# Editing an antibody Fv against Vibrio CowN

The binder covers a mostly helical surface on CowN, an N(2)-fixation sustaining protein from Vibrio. The patch mixes aromatic, polar and charged side chains and takes in an adjoining loop and the C-terminal end of the sequence. All structures and outcomes here are computed, so every verdict on binding comes from a predicted interface and none from a measurement.

Target sequence: MTMQTTIVRTQSQYSPISDEVKTEEMLDRVLGLIDNFKQDNKFWQHFKQKAIAMKNGQGPKTDAQFLLHSNVYYLRELFEDCEDEEGLNILEELERDCF

Starting Fv: VH: EVQLVESGGNLVQPGGSLRLSCEVSGFTISGALLSWVRQAPGQGLEWLSIIASKKLIRYAESVKDRFTISRPDSKNTLYLQMNSLRAEDTGTYFCARLELEIYYGMDVWGQGTTVTVSS VL: DIQMTQSPSSLSASVGDRVTITCQASQDIIDDLNWYQQKPGKAPKLLIYGASNLETGVSSKFSGSGSGTHFTLTISSLQPEDIATYYCQQDYTSIYSFGGGTKVEIK

Folding the sequences together gives this model.
């Protein structure tokens, strides 16, 4: 059984740390779909370049949330096209809780 | 037809406050990013702020403690509340839309509204 | 914050000349660089987005190139209607910035 990772949870960090963790999880999921299904798509390849830069600490700390929110309609389409229902559920949570 | 119209520019005293409005039409406001940009007389463009949602707001360092951008959910209007105004805030204030595409160019601009801060 | 340096700050050229304006970013911004034209008394107009993509309705006399930290805007044949100030602007991060502008005039 896989135990929960070493992520430290505190009440003072529920909003910003939870948002950052969910944001990172969403970025990783989207990058996987791009790599598998969108290798020749210019829009998604540029998205990938920015997402990787953000994971590497370039730019304001919350820019990944900006990237995801600004592209929410395209992300929904991506998950629908790839039949990724878990991705849709995670996106809906982000829209409700973090955007 | 996509359109942005600024209003609320006026003559104000240093230390005063002013609220600018930008009325938008022709697009779904939640599907875009909106920005304020100003230009002092004879000077270049200065980006001030951008809003994507209530949680996703950015300010230029020069204004972050004095200006507040907002976009009420039920309205098609963008606001800029400007407090503690200074002479260097004098200029033309534009609102602009950033299209949700691969790149965030400001593809639609308003005509601008003029703010003068002087004694 | 990302600093954008334009050069020259102004230029004067003859009708028909090919004009090149440059923009340098203080860090790698991939191709997240936009170009705007502003005529006196008017709002800026987007010309080029993503370093090299021509905005809908913009004349093909304008072209953009570059990536990373060095970018250029080219006007293939300068005409009187191209008298304007041209600005680059990065949108690589959500803290945007403009270059200082390049004023283009006819000799």
């Amino acid at each position: 059984m896989t135990m929960q990772t070493t992520i430290v949870r505190t009440q003072s960090q529920y909003s910003p740390i939870s948002d950052e963790v969910k944001t990172e999880e969403m970025l990783d999921r989207v990058l996987g779909l791009i790599d598998n299904f969108k290798q020749d798509n210019k829009f998604w390849q540029h998205f990938k370049q920015k997402a990787i830069a953000m994971k590497n600490g370039q730019g304001p700390k919350t820019d990944a949330q900006f990237l995801l929110h600004s592209n929410v309609y395209y992300l929904r389409e991506l998950f629908e096209d790839c039949e990724d229902e878990e991705g849709l559920n995670i996106l809906e949570e982000l829209e409700r809780d973090c955007f | 037809e996509v359109q942005l119209v600024e209003s609320g520019g006026n003559l104000v005293q240093p230390g005063g406050s002013l609220r600018l409005s930008c009325e938008v039409s022709g697009f779904t406001i939640s599907g875009a990013l909106l920005s304020w940009v100003r230009q002092a007389p004879g000077q270049g463009l200065e980006w001030l702020s951008i809003i994507a949602s209530k949680k996703l707001i950015r300010y230029a360092e020069s204004v972050k403690d004095r200006f507040t951008i907002s976009r009420p959910d039920s309205k098609n209007t963008l606001y800029l509340q400007m407090n503690s105004l200074r002479a260097e805030d004098t200029g033309t204030y534009f609102c602009a839309r950033l299209e949700l595409e691969i790149y965030y160019g400001m593809d639609v601009w308003g005509q601008g509204t003029t703010v003068t801060v002087s004694s | 914050d990302i600093q954008m340096t334009q050069s020259p700050s102004s230029l004067s050229a003859s009708v028909g000349d090919r004009v090149t304006i440059t923009c340098q970013a203080s860090q790698d911004i991939i191709d997240d660089l936009n170009w705007y034209q502003q005529k006196p008394g008017k709002a800026p107009k987007l010309l080029i987005y993503g370093a090299s993509n021509l905005e809908t309705g913009v004349s093909s006399k304008f072209s953009g190139s570059g990536s990373g930290t060095h970018f250029t805007l080219t006007i293939s044949s300068l005409q009187p209607e191209d008298i304007a100030t041209y600005y680059c602007q990065q949108d690589y991060t959500s803290i945007y910035s403009f270059g200082g502008g390049t004023k283009v005039e006819i000799k």

Numbering runs sequentially along each chain. Each trial is compared with the parent sequence, meaning the best design up to that point.

## 1. Light-chain I30L

Bottom line on light-chain I30L: predicted binding is unaffected. The isoleucine in CDR-L1 rests against target Q49, while leucine only grazes target H46, Q49 and K50. The two are similar in size and hydrophobicity, which probably explains the tie. The parent sequence stays.

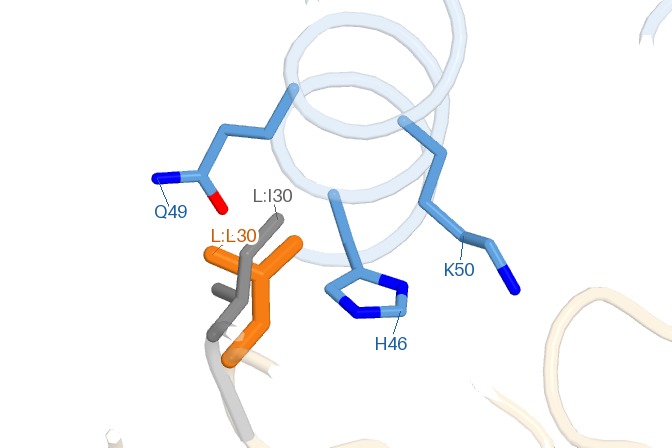
Light-chain I30L beside target H46, Q49 and K50, with the old side chain gray, the new one orange and target residues blue. Here and below, any dashes link polar atoms that lie close in one sampled model; the discussion ignores those that don't recur across predictions.

## 2. Heavy-chain I102W

The heavy-chain I102W mutation leaves predicted affinity intact. This CDR-H3 isoleucine has no consistent target contact, and even tryptophan just brushes target S70, so the extra bulk seems to find little use. Heavy-chain K55 gains a salt bridge to target D19, with no net benefit. The edit is dropped.

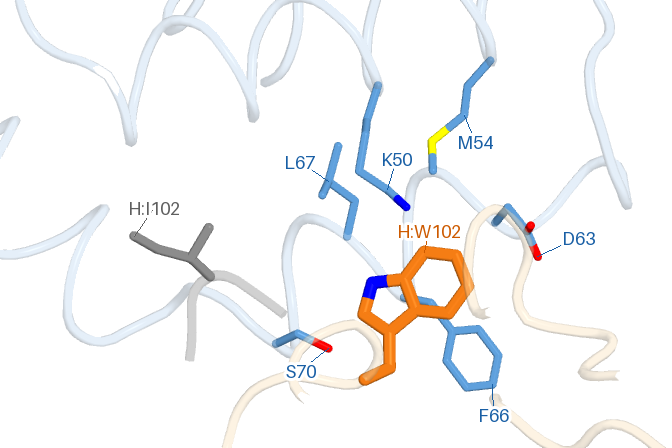
Heavy-chain I102W near target F66, L67 and S70, with the old binder overlaid on the new pose.

## 3. Heavy-chain G31M

Built from the parent sequence, the heavy-chain G31M variant is predicted to bind neither more strongly nor more weakly. The CDR-H1 glycine hardly reaches target Y73, whereas methionine lies against it. Methionine pairs well with aromatic rings, but this added contact apparently counts for little, and glycine stays.

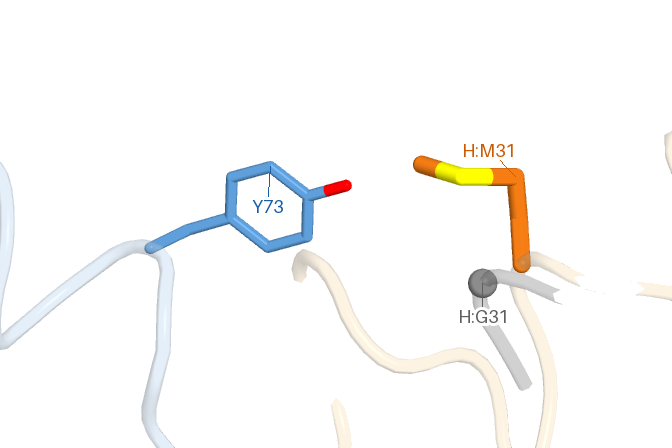
Heavy-chain G31M and target Y73, with the old binder overlaid on the new pose.

## 4. Light-chain S94T

The light-chain S94T variant shows unchanged binding in the model. The CDR-L3 serine hydrogen-bonds to target D63 through both backbone and side chain, and leans on target F66. Threonine keeps the hydroxyl and all these contacts, which likely explains the tolerance. Other contacts shuffle, including loss of the salt bridge from heavy-chain R58 to target D63. Serine is retained.

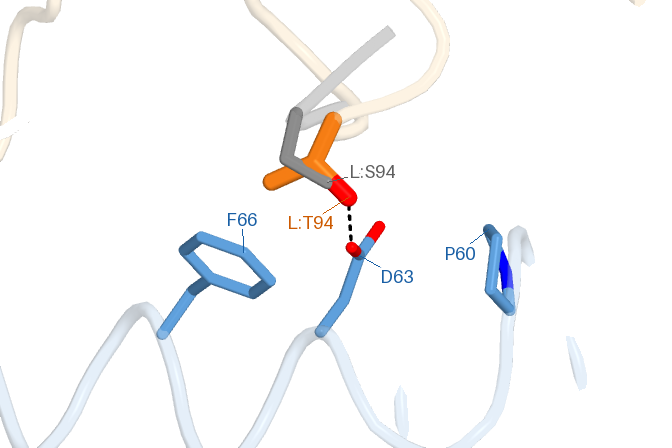
Light-chain S94T with target P60, D63 and F66.

## 5. Heavy-chain L56R

When you put heavy-chain L56R into the binder, predicted affinity falls. The CDR-H2 leucine nestles against target Q65, F66 and H69. Arginine adds hydrogen bonds to target Q65 and the C98 backbone but gives up H69. Heavy-chain A52 also loses target F66, and heavy-chain R58 loses its salt bridge. A compact hydrophobe seems to suit this spot better than a long, charged side chain, so leucine stays.

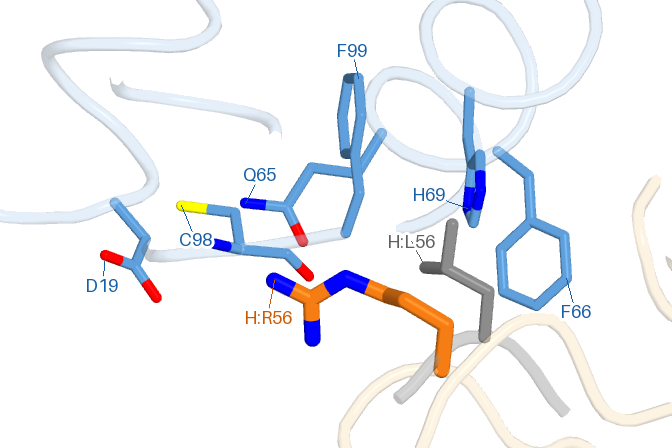
Heavy-chain L56R among target Q65, F66, H69 and C98.

## 6. Light-chain Y92Q

In the prediction, light-chain Y92Q looks like neither a better nor a worse binder than the parent sequence. The CDR-L3 tyrosine uses its backbone to hydrogen-bond to target K50. With glutamine that bond goes, leaving glancing contact with target K50, A53 and Q58. Gains elsewhere, such as a hydrogen bond from heavy-chain Y104 to target S70, may compensate. The edit is not kept.

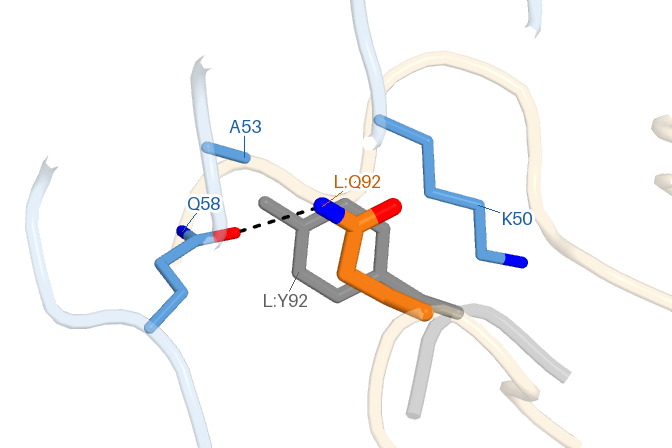
Light-chain Y92Q next to target K50, A53 and Q58.

## 7. Light-chain I30W

Bottom line on light-chain I30W: poorer predicted binding. Tryptophan keeps isoleucine's contact with target Q49 and extends to A53, so the local contacts don't explain the drop. The heavy-chain R58 salt bridge disappears, but that also happens harmlessly in trial 4. Since leucine is tolerated here, the large ring may simply fit awkwardly. The parent sequence stands.

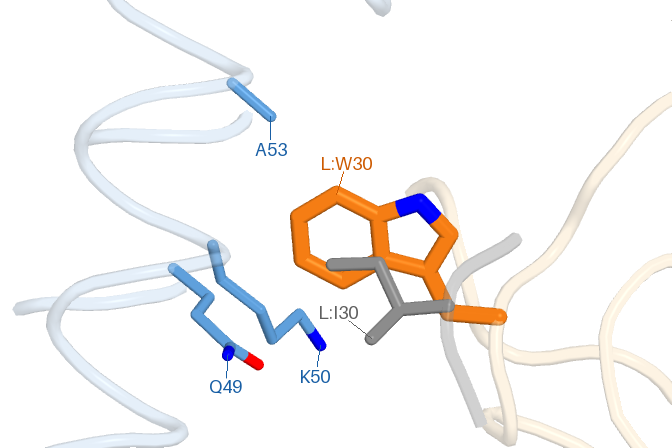
Light-chain I30W with target Q49, K50 and A53.

## 8. Heavy-chain L33Y

The heavy-chain L33Y mutation boosts predicted affinity. Leucine in CDR-H1 sits against target F66 and S70. Tyrosine keeps both, extends to target H69, and hydrogen-bonds to H69 and the S70 backbone. The likely reason for the gain is that this helix offers both aromatic surface and polar partners, and a ring with a hydroxyl can use both. This becomes the parent sequence.

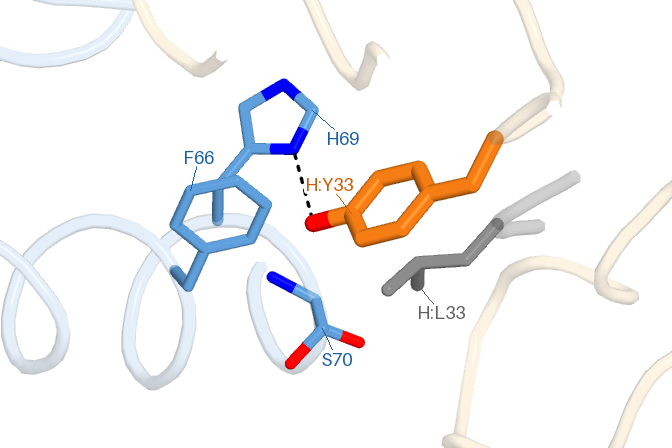
Heavy-chain L33Y against target F66, H69 and S70.

## 9. Heavy-chain K55N/R58K and light-chain D32N

Built on the new parent sequence, heavy-chain K55N/R58K with light-chain D32N is predicted to be a far weaker binder. In CDR-H2, heavy-chain N55 bonds to the target C98 backbone but loses lysine's salt bridge to D19 and hydrogen bond to the D97 backbone. Heavy-chain K58 still reaches target T62 and F66 but no longer pairs with D63.

In CDR-L1, light-chain D32 hydrogen-bonds to target H46 and forms a salt bridge with K50, while asparagine scarcely meets either. Light-chain Y92 loses target K50 too. Stripping charge pairs from both chains plausibly causes the large drop, though no edit can be blamed individually. All are discarded.

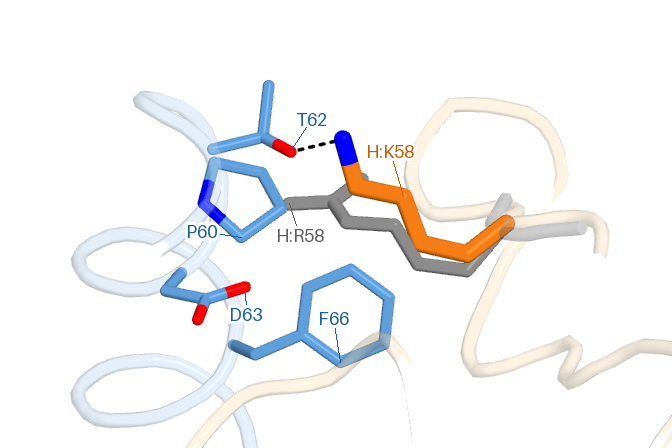
Heavy-chain R58K with target P60, T62, D63 and F66.

## 10. Heavy-chain S53T

The heavy-chain S53T variant shows no change in predicted binding. The CDR-H2 serine only skims target F99, whereas threonine, with its extra methyl, settles against H69 and F99. Heavy-chain R58 meanwhile loses its hydrogen bond to the target T62 backbone. These small changes may cancel, and serine stays.

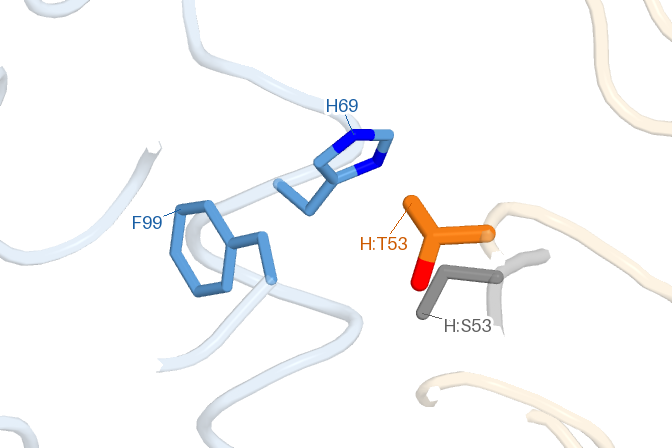
Heavy-chain S53T beside target H69 and F99.

## 11. Heavy-chain I102Q and light-chain I30L/Y92F

When you put in heavy-chain I102Q with light-chain I30L/Y92F, predicted affinity rises. Heavy-chain I102, which touches target F43 in this parent sequence, becomes a glutamine that grazes Y74. Light-chain L30 contacts target H46 and Q49 just as isoleucine does. Light-chain F92 keeps tyrosine's backbone hydrogen bond and packing with target K50, and adds A53.

A purely hydrophobic ring may suit that alanine, and glutamine may suit a position with little target contact. Neither is tested alone, and light-chain I30L by itself is neutral in trial 1, so the credit goes to the set. All three are carried forward.

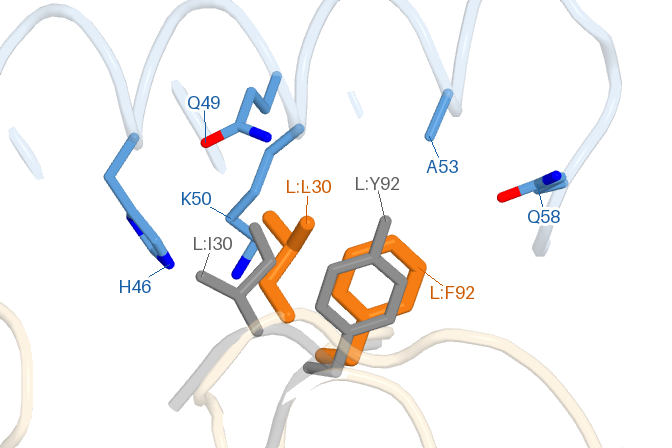
Light-chain I30L/Y92F with target H46, Q49, K50, A53 and Q58.

## 12. Heavy-chain K55I/L56F and light-chain I95H

Heavy-chain K55I/L56F with light-chain I95H looks like a worse binder than the parent sequence in the model. Heavy-chain I55 trades lysine's polar links to target D19 and D97 for nonpolar contact with C98 and F99. Heavy-chain F56 meets the same target residues as leucine, and light-chain H95 in CDR-L3 stays against target P60. Heavy-chain R58 lets go of target D63 and F66. Losing the lysine is a reasonable suspect, as in trial 9, but again it is not isolated. None of the edits is kept.

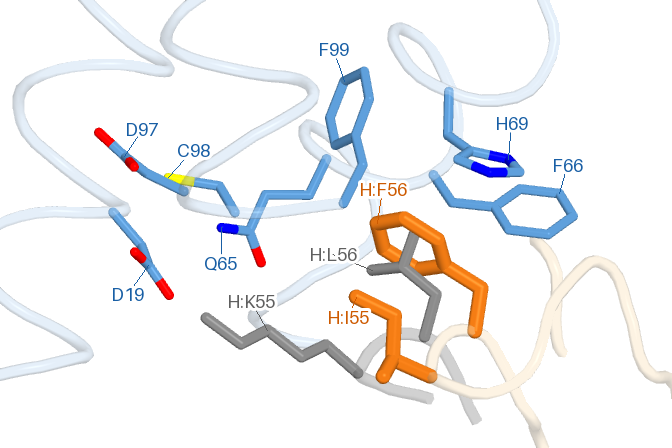
Heavy-chain K55I/L56F among target D19, Q65, F66, H69, D97, C98 and F99.

## 13. Light-chain Q27P/T93N/S94R

Bottom line on light-chain Q27P/T93N/S94R: weaker predicted binding. In CDR-L1, position 27 swaps a faint contact with target Q58 for packing against P60. Light-chain N93 hydrogen-bonds to the target K61 backbone, where threonine only skirts the loop. Light-chain R94, however, makes no lasting target contact, forfeiting serine's hold on target D63 and F66.

Arginine might seem a natural partner for aspartate, but a short hydroxyl side chain probably fits this site better. With three edits at once, that remains an inference. The parent sequence is unchanged.

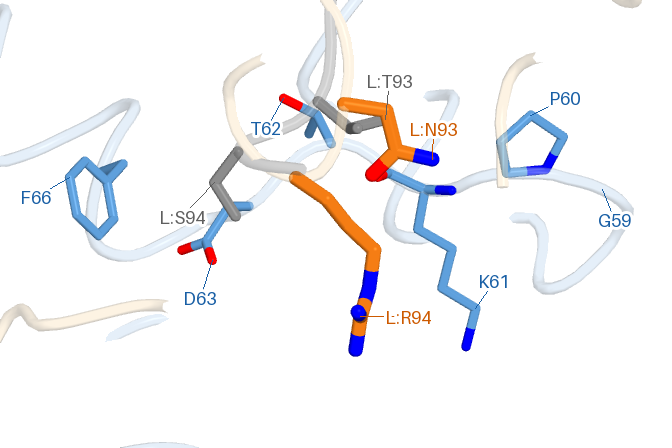
Light-chain T93N/S94R near target P60, K61, D63 and F66.

## 14. Heavy-chain R58Q

The heavy-chain R58Q mutation raises predicted affinity. Arginine hydrogen-bonds to the side chain and backbone of target T62, pairs with D63 and lies against F66. Glutamine keeps only the side-chain bond to T62 and picks up target P60. Elsewhere, heavy-chain A52 gains contact with target F66, and light-chain Q27 hydrogen-bonds to target Q58.

The shorter, neutral side chain may let the binder settle better against the loop. The gain also argues against blaming earlier drops on the lost D63 salt bridge alone. This becomes the parent sequence.

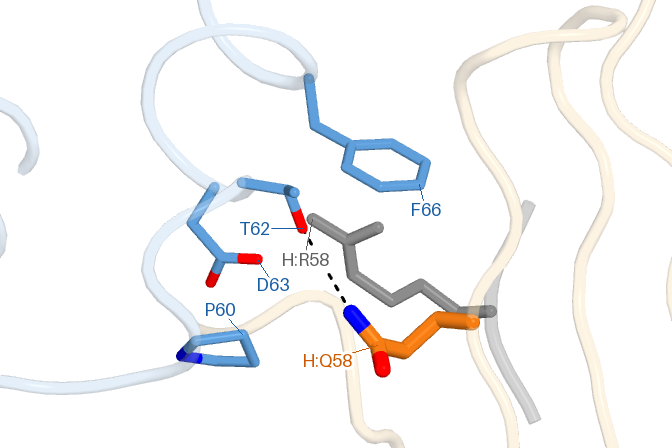
Heavy-chain R58Q with target P60, T62, D63 and F66.

## 15. Heavy-chain S53T

Built from the updated parent sequence, heavy-chain S53T is predicted to be neither stronger nor weaker. Threonine again turns serine's marginal contact into packing against target H69 and F99. The repeated tie suggests an extra methyl is worth little here, and serine stays.

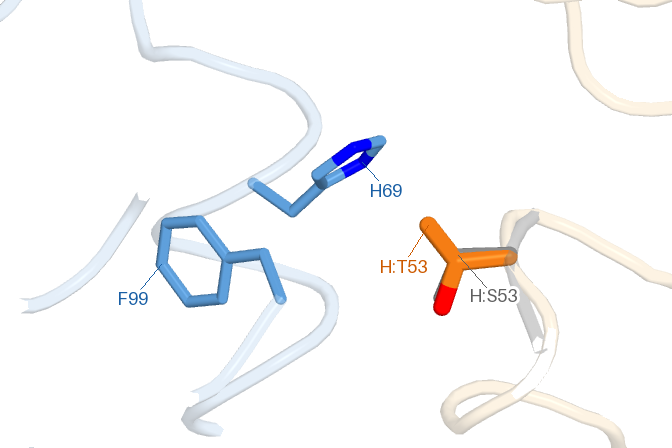
Heavy-chain S53T beside target H69 and F99, with the old binder overlaid on the new pose.

## What this target wants from a binder

The best design comes from trial 14 and carries heavy-chain L33Y/R58Q/I102Q and light-chain I30L/Y92F. It is predicted to bind far better than the starting Fv, with a confidently modelled interface.

Final Fv: VH: EVQLVESGGNLVQPGGSLRLSCEVSGFTISGAYLSWVRQAPGQGLEWLSIIASKKLIQYAESVKDRFTISRPDSKNTLYLQMNSLRAEDTGTYFCARLELEQYYGMDVWGQGTTVTVSS VL: DIQMTQSPSSLSASVGDRVTITCQASQDILDDLNWYQQKPGKAPKLLIYGASNLETGVSSKFSGSGSGTHFTLTISSLQPEDIATYYCQQDFTSIYSFGGGTKVEIK

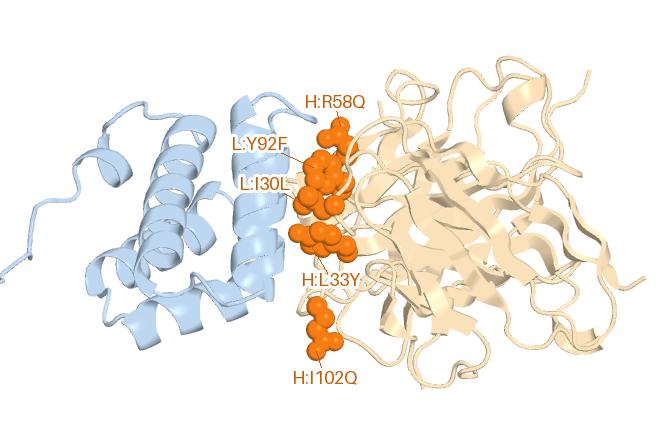
The whole final complex, with the target pale blue, the binder pale orange and side chains that differ from the start as orange spheres.

Around target F66, H69 and S70, the predictions favor tyrosine at heavy-chain 33 and leucine at heavy-chain 56. Beside target P60 and T62, they favor glutamine over arginine at heavy-chain 58. Target D63 suits a small hydroxyl side chain at light-chain 94.

On evidence from combined edits only, they also favor keeping heavy-chain K55 opposite target D19 and light-chain D32 opposite H46 and K50. Light-chain F92, against target K50 and A53, and heavy-chain Q102 are likewise supported only as part of a set. Light-chain 30 takes isoleucine or leucine.

The predictions argue against tryptophan at light-chain 30, arginine at heavy-chain 56 and, less certainly, arginine at light-chain 94. Extra bulk at heavy-chain 31, 53 or 102 brings no predicted gain.